Researcher: The site on filamentous hemagglutinin from Burkholderiaceae poses a double problem: its strands offer backbone groups that need hydrogen-bond partners, while its nonpolar side chains need cover from water.

The target sequence is: MRATAAIMTVVMYFTPAMLLADQAAHAAPPIVDPRAPVQFQPTITQTGAGVPAVNITAPNAAGLSVNQYSSFGVDAGTGLVLNNSLVSGTPLLGGALDANPNLAGRTATTILNQVTSTAPAILAGPLEVFGSPASVIVAAPNGVSVSGLSLTNAPGFVLTTGVPQFITGPGGAATSFANAGAVAFAVSSGNVSINGAPGSTGANGPGAGIEGTVGNIDLIGQSVSLNAPLYANQAVHVITGNQTVTPTSGSGSAYGTSNVVAGQPGAVAVDASAFGSITAGQVFIVSTAAGQGVNLQGPLAATAGNVSVNAAGDIVVGKTFGSENVRQPGAAAQSRARIDEHCHGQSDRRRERFLLRLLGMAGLAHARGHPFAHGRGKPDS

The starting minibinder is: MLRELILNVPKKGDPSKIVKIKVKALNEDELEVEYEDGTTKTVSADDPLGIEDSAFHIKIQPL

In silico complex, binder last:
Amino acid sequence: MRATAAIMTVVMYFTPAMLLADQAAHAAPPIVDPRAPVQFQPTITQTGAGVPAVNITAPNAAGLSVNQYSSFGVDAGTGLVLNNSLVSGTPLLGGALDANPNLAGRTATTILNQVTSTAPAILAGPLEVFGSPASVIVAAPNGVSVSGLSLTNAPGFVLTTGVPQFITGPGGAATSFANAGAVAFAVSSGNVSINGAPGSTGANGPGAGIEGTVGNIDLIGQSVSLNAPLYANQAVHVITGNQTVTPTSGSGSAYGTSNVVAGQPGAVAVDASAFGSITAGQVFIVSTAAGQGVNLQGPLAATAGNVSVNAAGDIVVGKTFGSENVRQPGAAAQSRARIDEHCHGQSDRRRERFLLRLLGMAGLAHARGHPFAHGRGKPDS
Amino acid sequence: MLRELILNVPKKGDPSKIVKIKVKALNEDELEVEYEDGTTKTVSADDPLGIEDSAFHIKIQPL
């Protein structure tokens, strides 16, 4: 063994994430795969303001548009528009954009962006679905790296290193594109890494990793590194392991796992650093690789349900699990008062902050700081 | 709806079984751990919490 167990564990947790983050430093505009079937080749254009735009391919009967690229990314300097419009107009990112002629009279409900090369996907800045709302999937087997991404008009957002597989519907059998009702992901490698925008770091850590008008965020890979906040209006899924990840129609998690391949024991499956927070309606963390660790140091706030962790290895959860560890009155009276001051709440937020105080610390505003009573005065680890 | 941390983990001594363990705050100073058989354990929120009945180490670190 090269290092002490503690040092080796820390190095293993950071090394994959740091390497992937470095590789993600250069976002590139989308480049269509010229070897893809013609039906999976979108056209690249731009708005009247020079914003890159993708005229996505015609969706199948279930609303699935499949777009295959040798390189896919969102450049922070320009952003990217996914054109899902049957009418000409002006995206929020600016500049006139013609109706997408490829749609053949139907808009997509799901836009799959698949990298068919060995390149990672690198995403930063604004990503807009222009026209009808659509869920966005980015699939890149060799890695996905985010550096501060904002989404517009995307009810769901999936980042995965899994290779897409067409299935008839949730939990369904393999099928052709024409008959596909859903997409499963065959994961065999790759890290999904979430960081804040360069230069966004303030006293309370980096700016958001992913935010915007997004309902669900799903991170699906061999491993996931989270170093900046995620904000989703509905559910967040973090699913790690070499396996098939399949949408389901059951209650609870929106995904099932099958065909699990053993991973390297002691490797890091899920690594959320101190700034890697999740705020969502529900949070599902699933690590299937036996002996691989789950490290959740950042705040986890489930605004409408629970935080669920399914793991086949060691779990370390920081002081701010589930609810930022909001505590009842006592040593943290000042912290509770600040929570009440920051309760600018809608009815759901006020109820949530009460539950947060029951479970520990502070609402969203206090996620920036460490809750006082959660071991502030104790000899903590 | 009351939020809690739900852990679904291999059972100590029989890792082919998955046990559900729930962790929630009783108050500012105390956490409650509920095991699958319904038994509960109250622990200080200020101290590191080890979860028994898991085949693997589970640690909840205090703030």

How do they meet?

Modeller: All structures and binding effects discussed here are computed, not measured. Binder Ile6 and Asn8 pair backbones with target Val307, Val309 and Ala311, while binder His57, Lys59 and Gln61 pair with target Ile315 and Val317. Binder Leu5 and Ile60 cover target Val317 and Phe321. Throughout, residues numbered up to 63 are the binder's, and higher ones the target's.

Researcher: What comes of histidine 57 to lysine with lysine 59 to leucine?

Modeller: The pair is predicted to bind better and becomes the current lead. Both positions keep their backbone bonds, while Lys57 now rests against Asp314 and Leu59 against Val316. Leu7 and Val9 replace Ile58 against Ile315. Leucine plausibly suits its nonpolar neighbour, but neither replacement is tested alone.

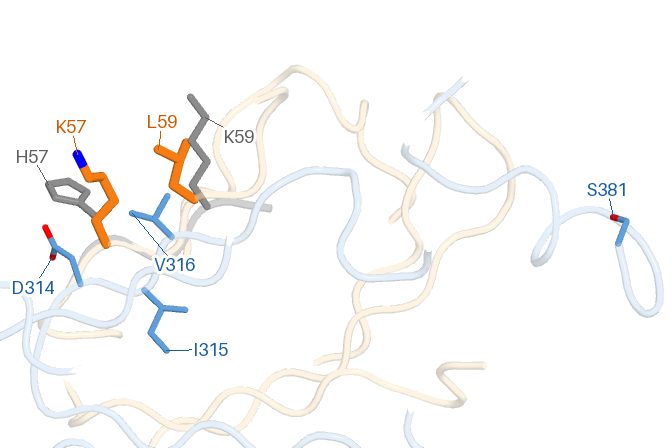
Histidine 57 to lysine and lysine 59 to leucine, with old side chains gray, new ones orange, and target residues, including Asp314, Ile315 and Val316, blue. Here and below, any dashes link polar atoms that lie close in one sampled model; the text follows the consensus of the predictions, so the two can differ.

Researcher: And aspartate 46 to alanine?

Modeller: It is inferior by the score and is dropped. Neither residue touches the target steadily, so the contacts offer no explanation.

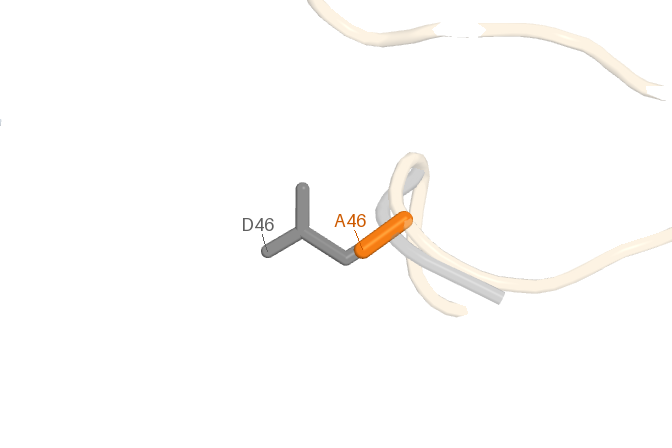
Aspartate 46 to alanine, with no target residue close enough to draw.

Researcher: What about asparagine 27 to tryptophan?

Modeller: Predicted binding is worse, so Asn27 stays. It has no steady contact, whereas tryptophan reaches Arg327 and Leu358. The binder also shifts, which may cost more than the added contact repays.

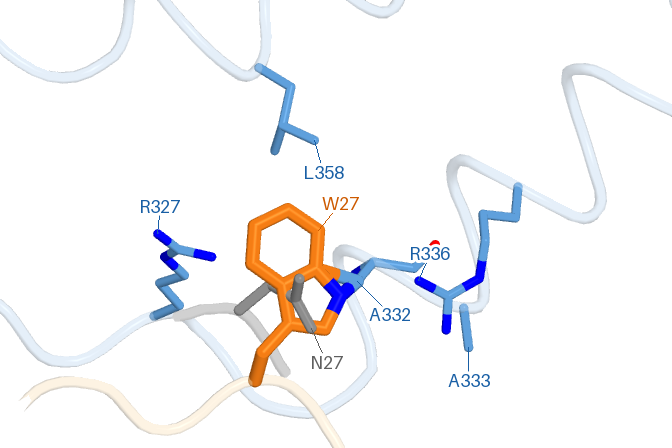
Asparagine 27 to tryptophan, near target Arg327, Arg336 and Leu358.

Researcher: How does glutamate 30 to aspartate fare with lysine 57 to phenylalanine?

Modeller: This variant is predicted to bind far worse and is discarded. Position 30 still lacks a steady partner, and Phe57 keeps lysine's contacts with Asp314 and Ile315, leaving the loss unexplained.

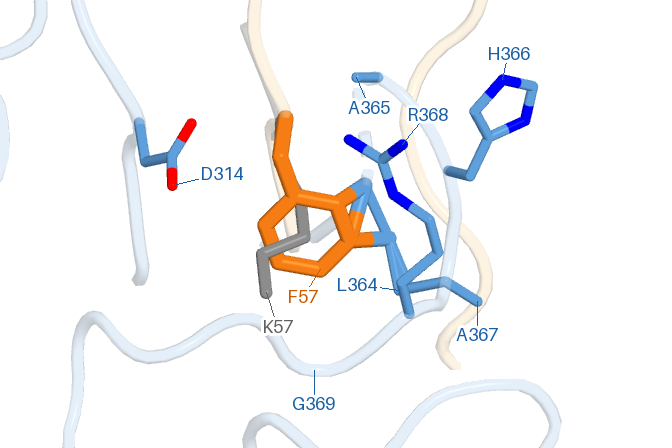
Lysine 57 to phenylalanine, with target Asp314 and Leu364 through Gly369.

Researcher: And phenylalanine 56 to aspartate with leucine 63 to valine?

Modeller: Far inferior by the score, so neither is kept. In the current lead, Phe56 lies against Gly291, Ala312 and Gly313, and Leu63 grazes Thr320. The variant cannot be placed reliably, so repulsion between Asp56 and target Asp314 is only a guess.

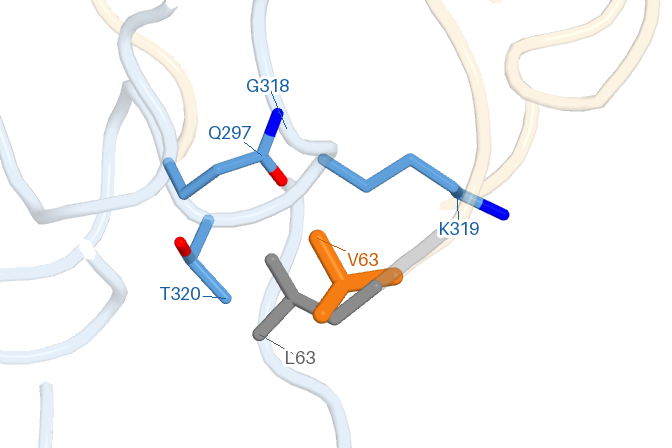
Leucine 63 to valine, overlaid on the earlier pose beside target Gln297, Lys319 and Thr320.

Researcher: What does asparagine 8 to arginine do?

Modeller: It is predicted to bind worse, and Asn8 remains. Arginine preserves the backbone pairing and still touches Asn310, but trades the hydrogen bond to Asn310 for one to Ser308. The short amide seems the better partner for Asn310.

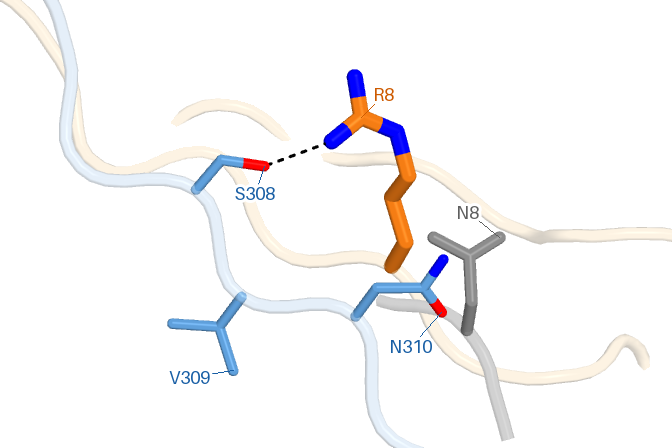
Asparagine 8 to arginine, beside target Ser308, Val309 and Asn310.

Researcher: What of the trial combining leucine 7 to isoleucine and leucine 63 to arginine?

Modeller: By the score it is inferior, and the current lead stands. Arg63 reaches Lys319 and Ile60 gains Val317, but Ile7 only brushes Val309 and Ile315, which leucine covers. Glu4 also loses its backbone bonds. Isoleucine's branching near the backbone may fit poorly, though either replacement could be responsible.

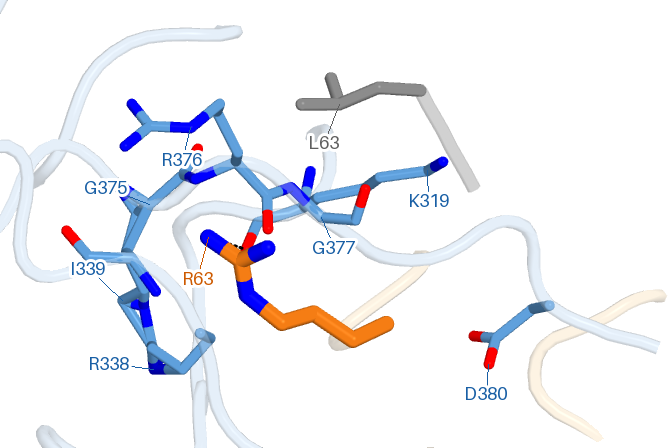
Leucine 63 to arginine, with target residues including Lys319, Arg338 and Ile339.

Researcher: And glutamate 4 to lysine?

Modeller: That is predicted to bind far worse and is set aside. Glu4 bonds through its backbone to Asn306 and Val307, while Lys4 hardly meets them. Reversing the charge may unsettle this end of the pairing, and new contacts from Glu28 to Lys319 and Ile60 to Val317 apparently do not compensate.

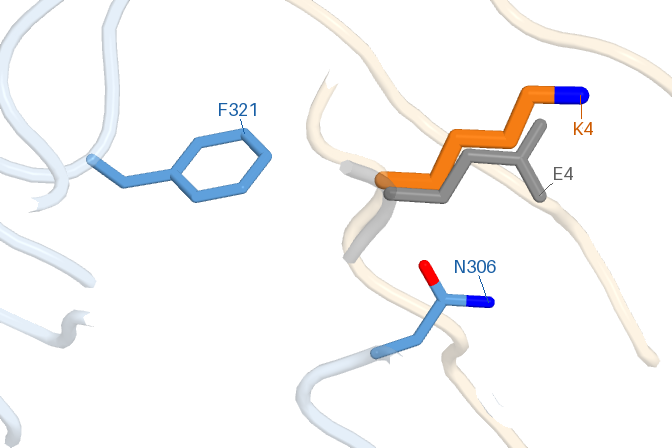
Glutamate 4 to lysine, near target Asn306 and Phe321.

Researcher: How about asparagine 8 to glycine with glutamate 30 to asparagine?

Modeller: The pair is far inferior by the score and is not adopted. Gly8 keeps the backbone pairing but loses Asn310, and glycine's flexibility may weaken the strand. Position 30 has no steady contact either way, yet could share the blame.

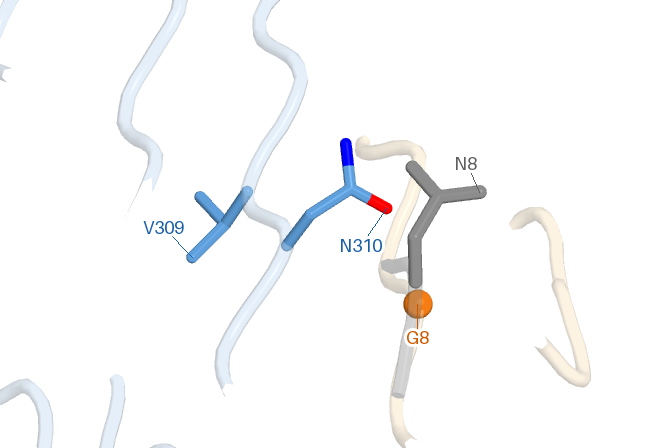
Asparagine 8 to glycine, beside target Val309 and Asn310.

Researcher: What follows from alanine 25 to arginine?

Modeller: It is predicted to bind far better and becomes the current lead. Alanine has no steady contact, whereas arginine hydrogen-bonds to the Phe321 backbone and lies against Gly322, suggesting that a long donor can span the gap. As the binder shifts, Ile60 meets Val317, Gln61 meets Gly318 and Leu63 meets Ser323. Glu4 loses its backbone bonds, so those appear dispensable here.

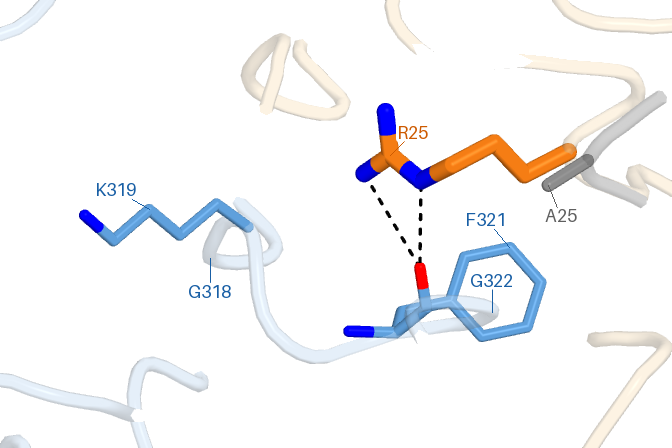
Alanine 25 to arginine, with target Gly318, Lys319, Phe321 and Gly322.

Researcher: And aspartate 29 to glutamine?

Modeller: Predicted binding is worse, so Asp29 stays. In the current lead it forms a salt bridge with Arg350. Neutral glutamine makes no steady contact, which probably explains the loss.

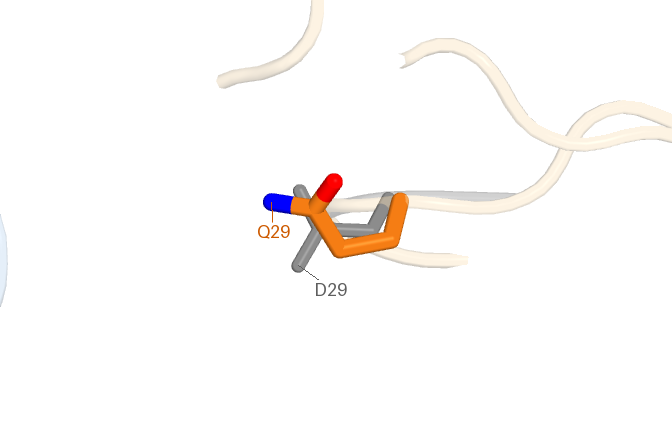
Aspartate 29 to glutamine, with no target residue near enough to show.

Researcher: What about valine 23 to histidine with isoleucine 58 to valine?

Modeller: Together they are far inferior by the score, and both are dropped. His23 presses on Phe321, which valine only skims, while the shorter Val58 nearly loses Ile315. Leu31 gains Phe321 and Glu4 regains its bonds, but Leu63 leaves Ser323. A polar ring against Phe321 or thinner cover over Ile315 could be the cost.

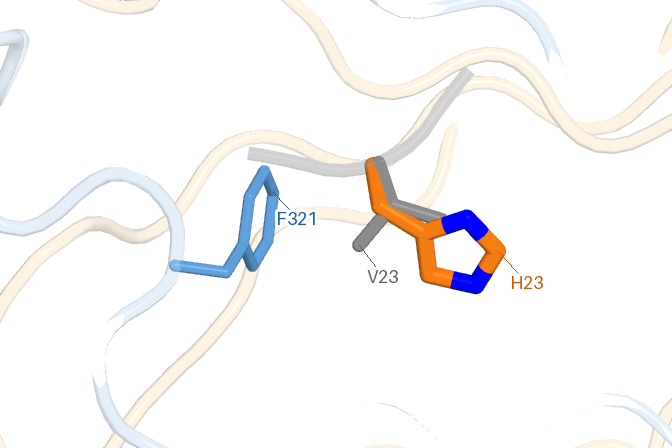
Valine 23 to histidine, beside target Phe321.

Researcher: And aspartate 29 to serine with aspartate 37 to glutamate?

Modeller: This variant is predicted to bind worse, leaving the current lead unchanged. The Arg350 salt bridge disappears again, while position 37 has no steady contact in either form. That fits a role for Asp29's charge without isolating it.

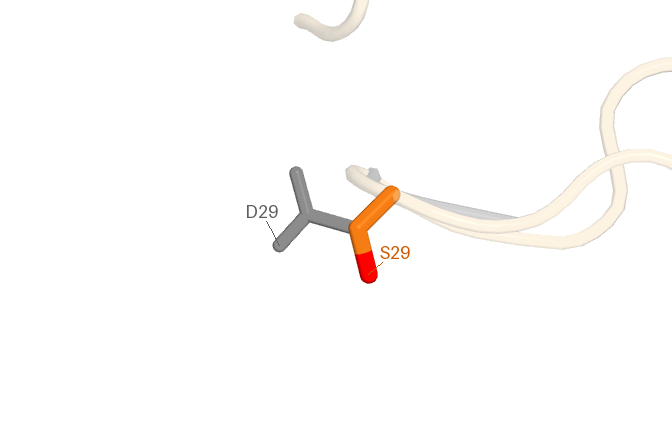
Aspartate 29 to serine, with no target residue within drawing range.

Researcher: What happens with arginine 25 to isoleucine?

Modeller: It is predicted to bind far worse, so arginine is retained. Isoleucine's side chain cannot donate a hydrogen bond, and the Phe321 and Gly322 contacts vanish. Leu5 also loses Val317, Leu7 loses Ile315 and Ile60 loses Phe321, suggesting that Arg25 helps seat the wider interface.

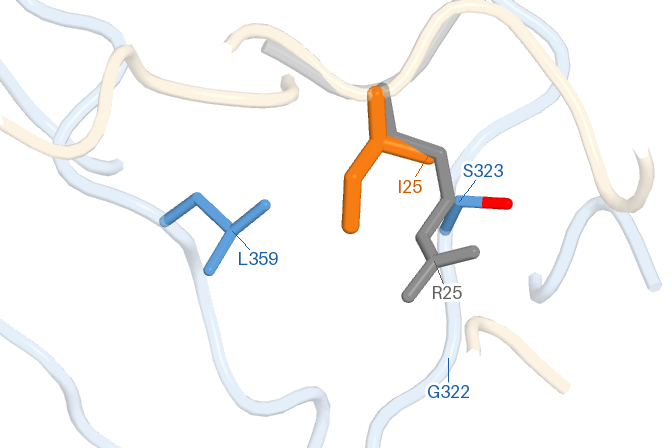
Arginine 25 to isoleucine, near target Gly322, Ser323 and Leu359.

Researcher: And aspartate 46 to lysine with phenylalanine 56 to serine?

Modeller: The pair is superior by the score and becomes the current lead. Ser56 exchanges phenylalanine's packing for a hydrogen bond to the Gly313 backbone. Lys46 gives up the salt bridge that Asp46 by now makes with Arg350, and Leu7 loses Ile315. A small hydroxyl may suit the target loop, but the credit cannot be assigned.

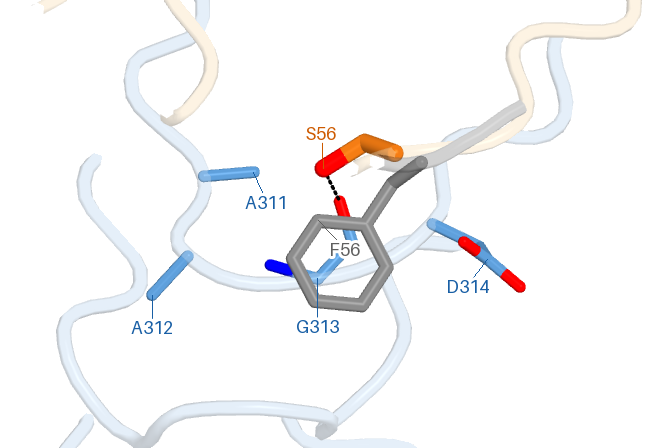
Phenylalanine 56 to serine, beside target Ala311 through Asp314.

Researcher: Which design is best overall?

Modeller: That one, carrying Arg25, Lys46, Ser56, Lys57 and Leu59. It is predicted to bind far better than the start, with a confidently modelled interface.

Its sequence is: MLRELILNVPKKGDPSKIVKIKVKRLNEDELEVEYEDGTTKTVSAKDPLGIEDSASKILIQPL

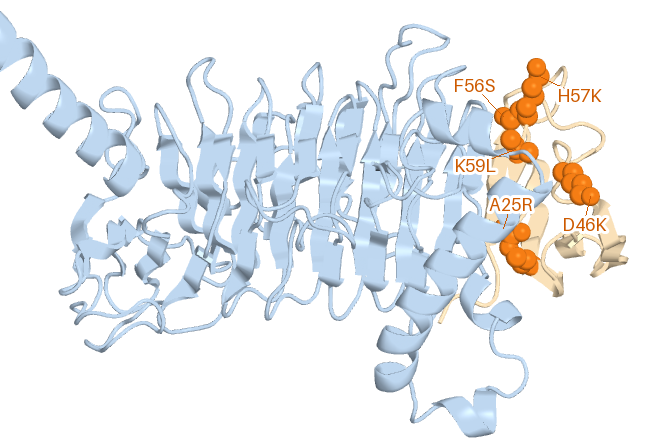
The whole final complex, with the target pale blue, the binder pale orange, and side chains that differ from the start as orange spheres.

Researcher: So what does this target want from a binder?

Modeller: The predictions favor two backbone pairings, through binder positions 6 and 8 and through 57, 59 and 61. Around them, nonpolar side chains at 2, 5, 7, 59 and 60 cover target Val307, Val309, Val316, Val317 and Phe321. The clearest single preference is arginine at 25, a long donor reaching the Phe321 backbone. A short amide at 8 and a negative charge at 29 are also favored. Ser56 with Lys46, and Lys57 with Leu59, are supported only as pairs.

They argue against lysine at 4, arginine at 8, alanine or isoleucine at 25, tryptophan at 27, neutralizing 29 and alanine at 46. Glycine at 8, histidine at 23, aspartate at 56 and phenylalanine at 57 are suspect, though each appears only alongside another replacement. Extra contact alone does not ensure better predicted binding.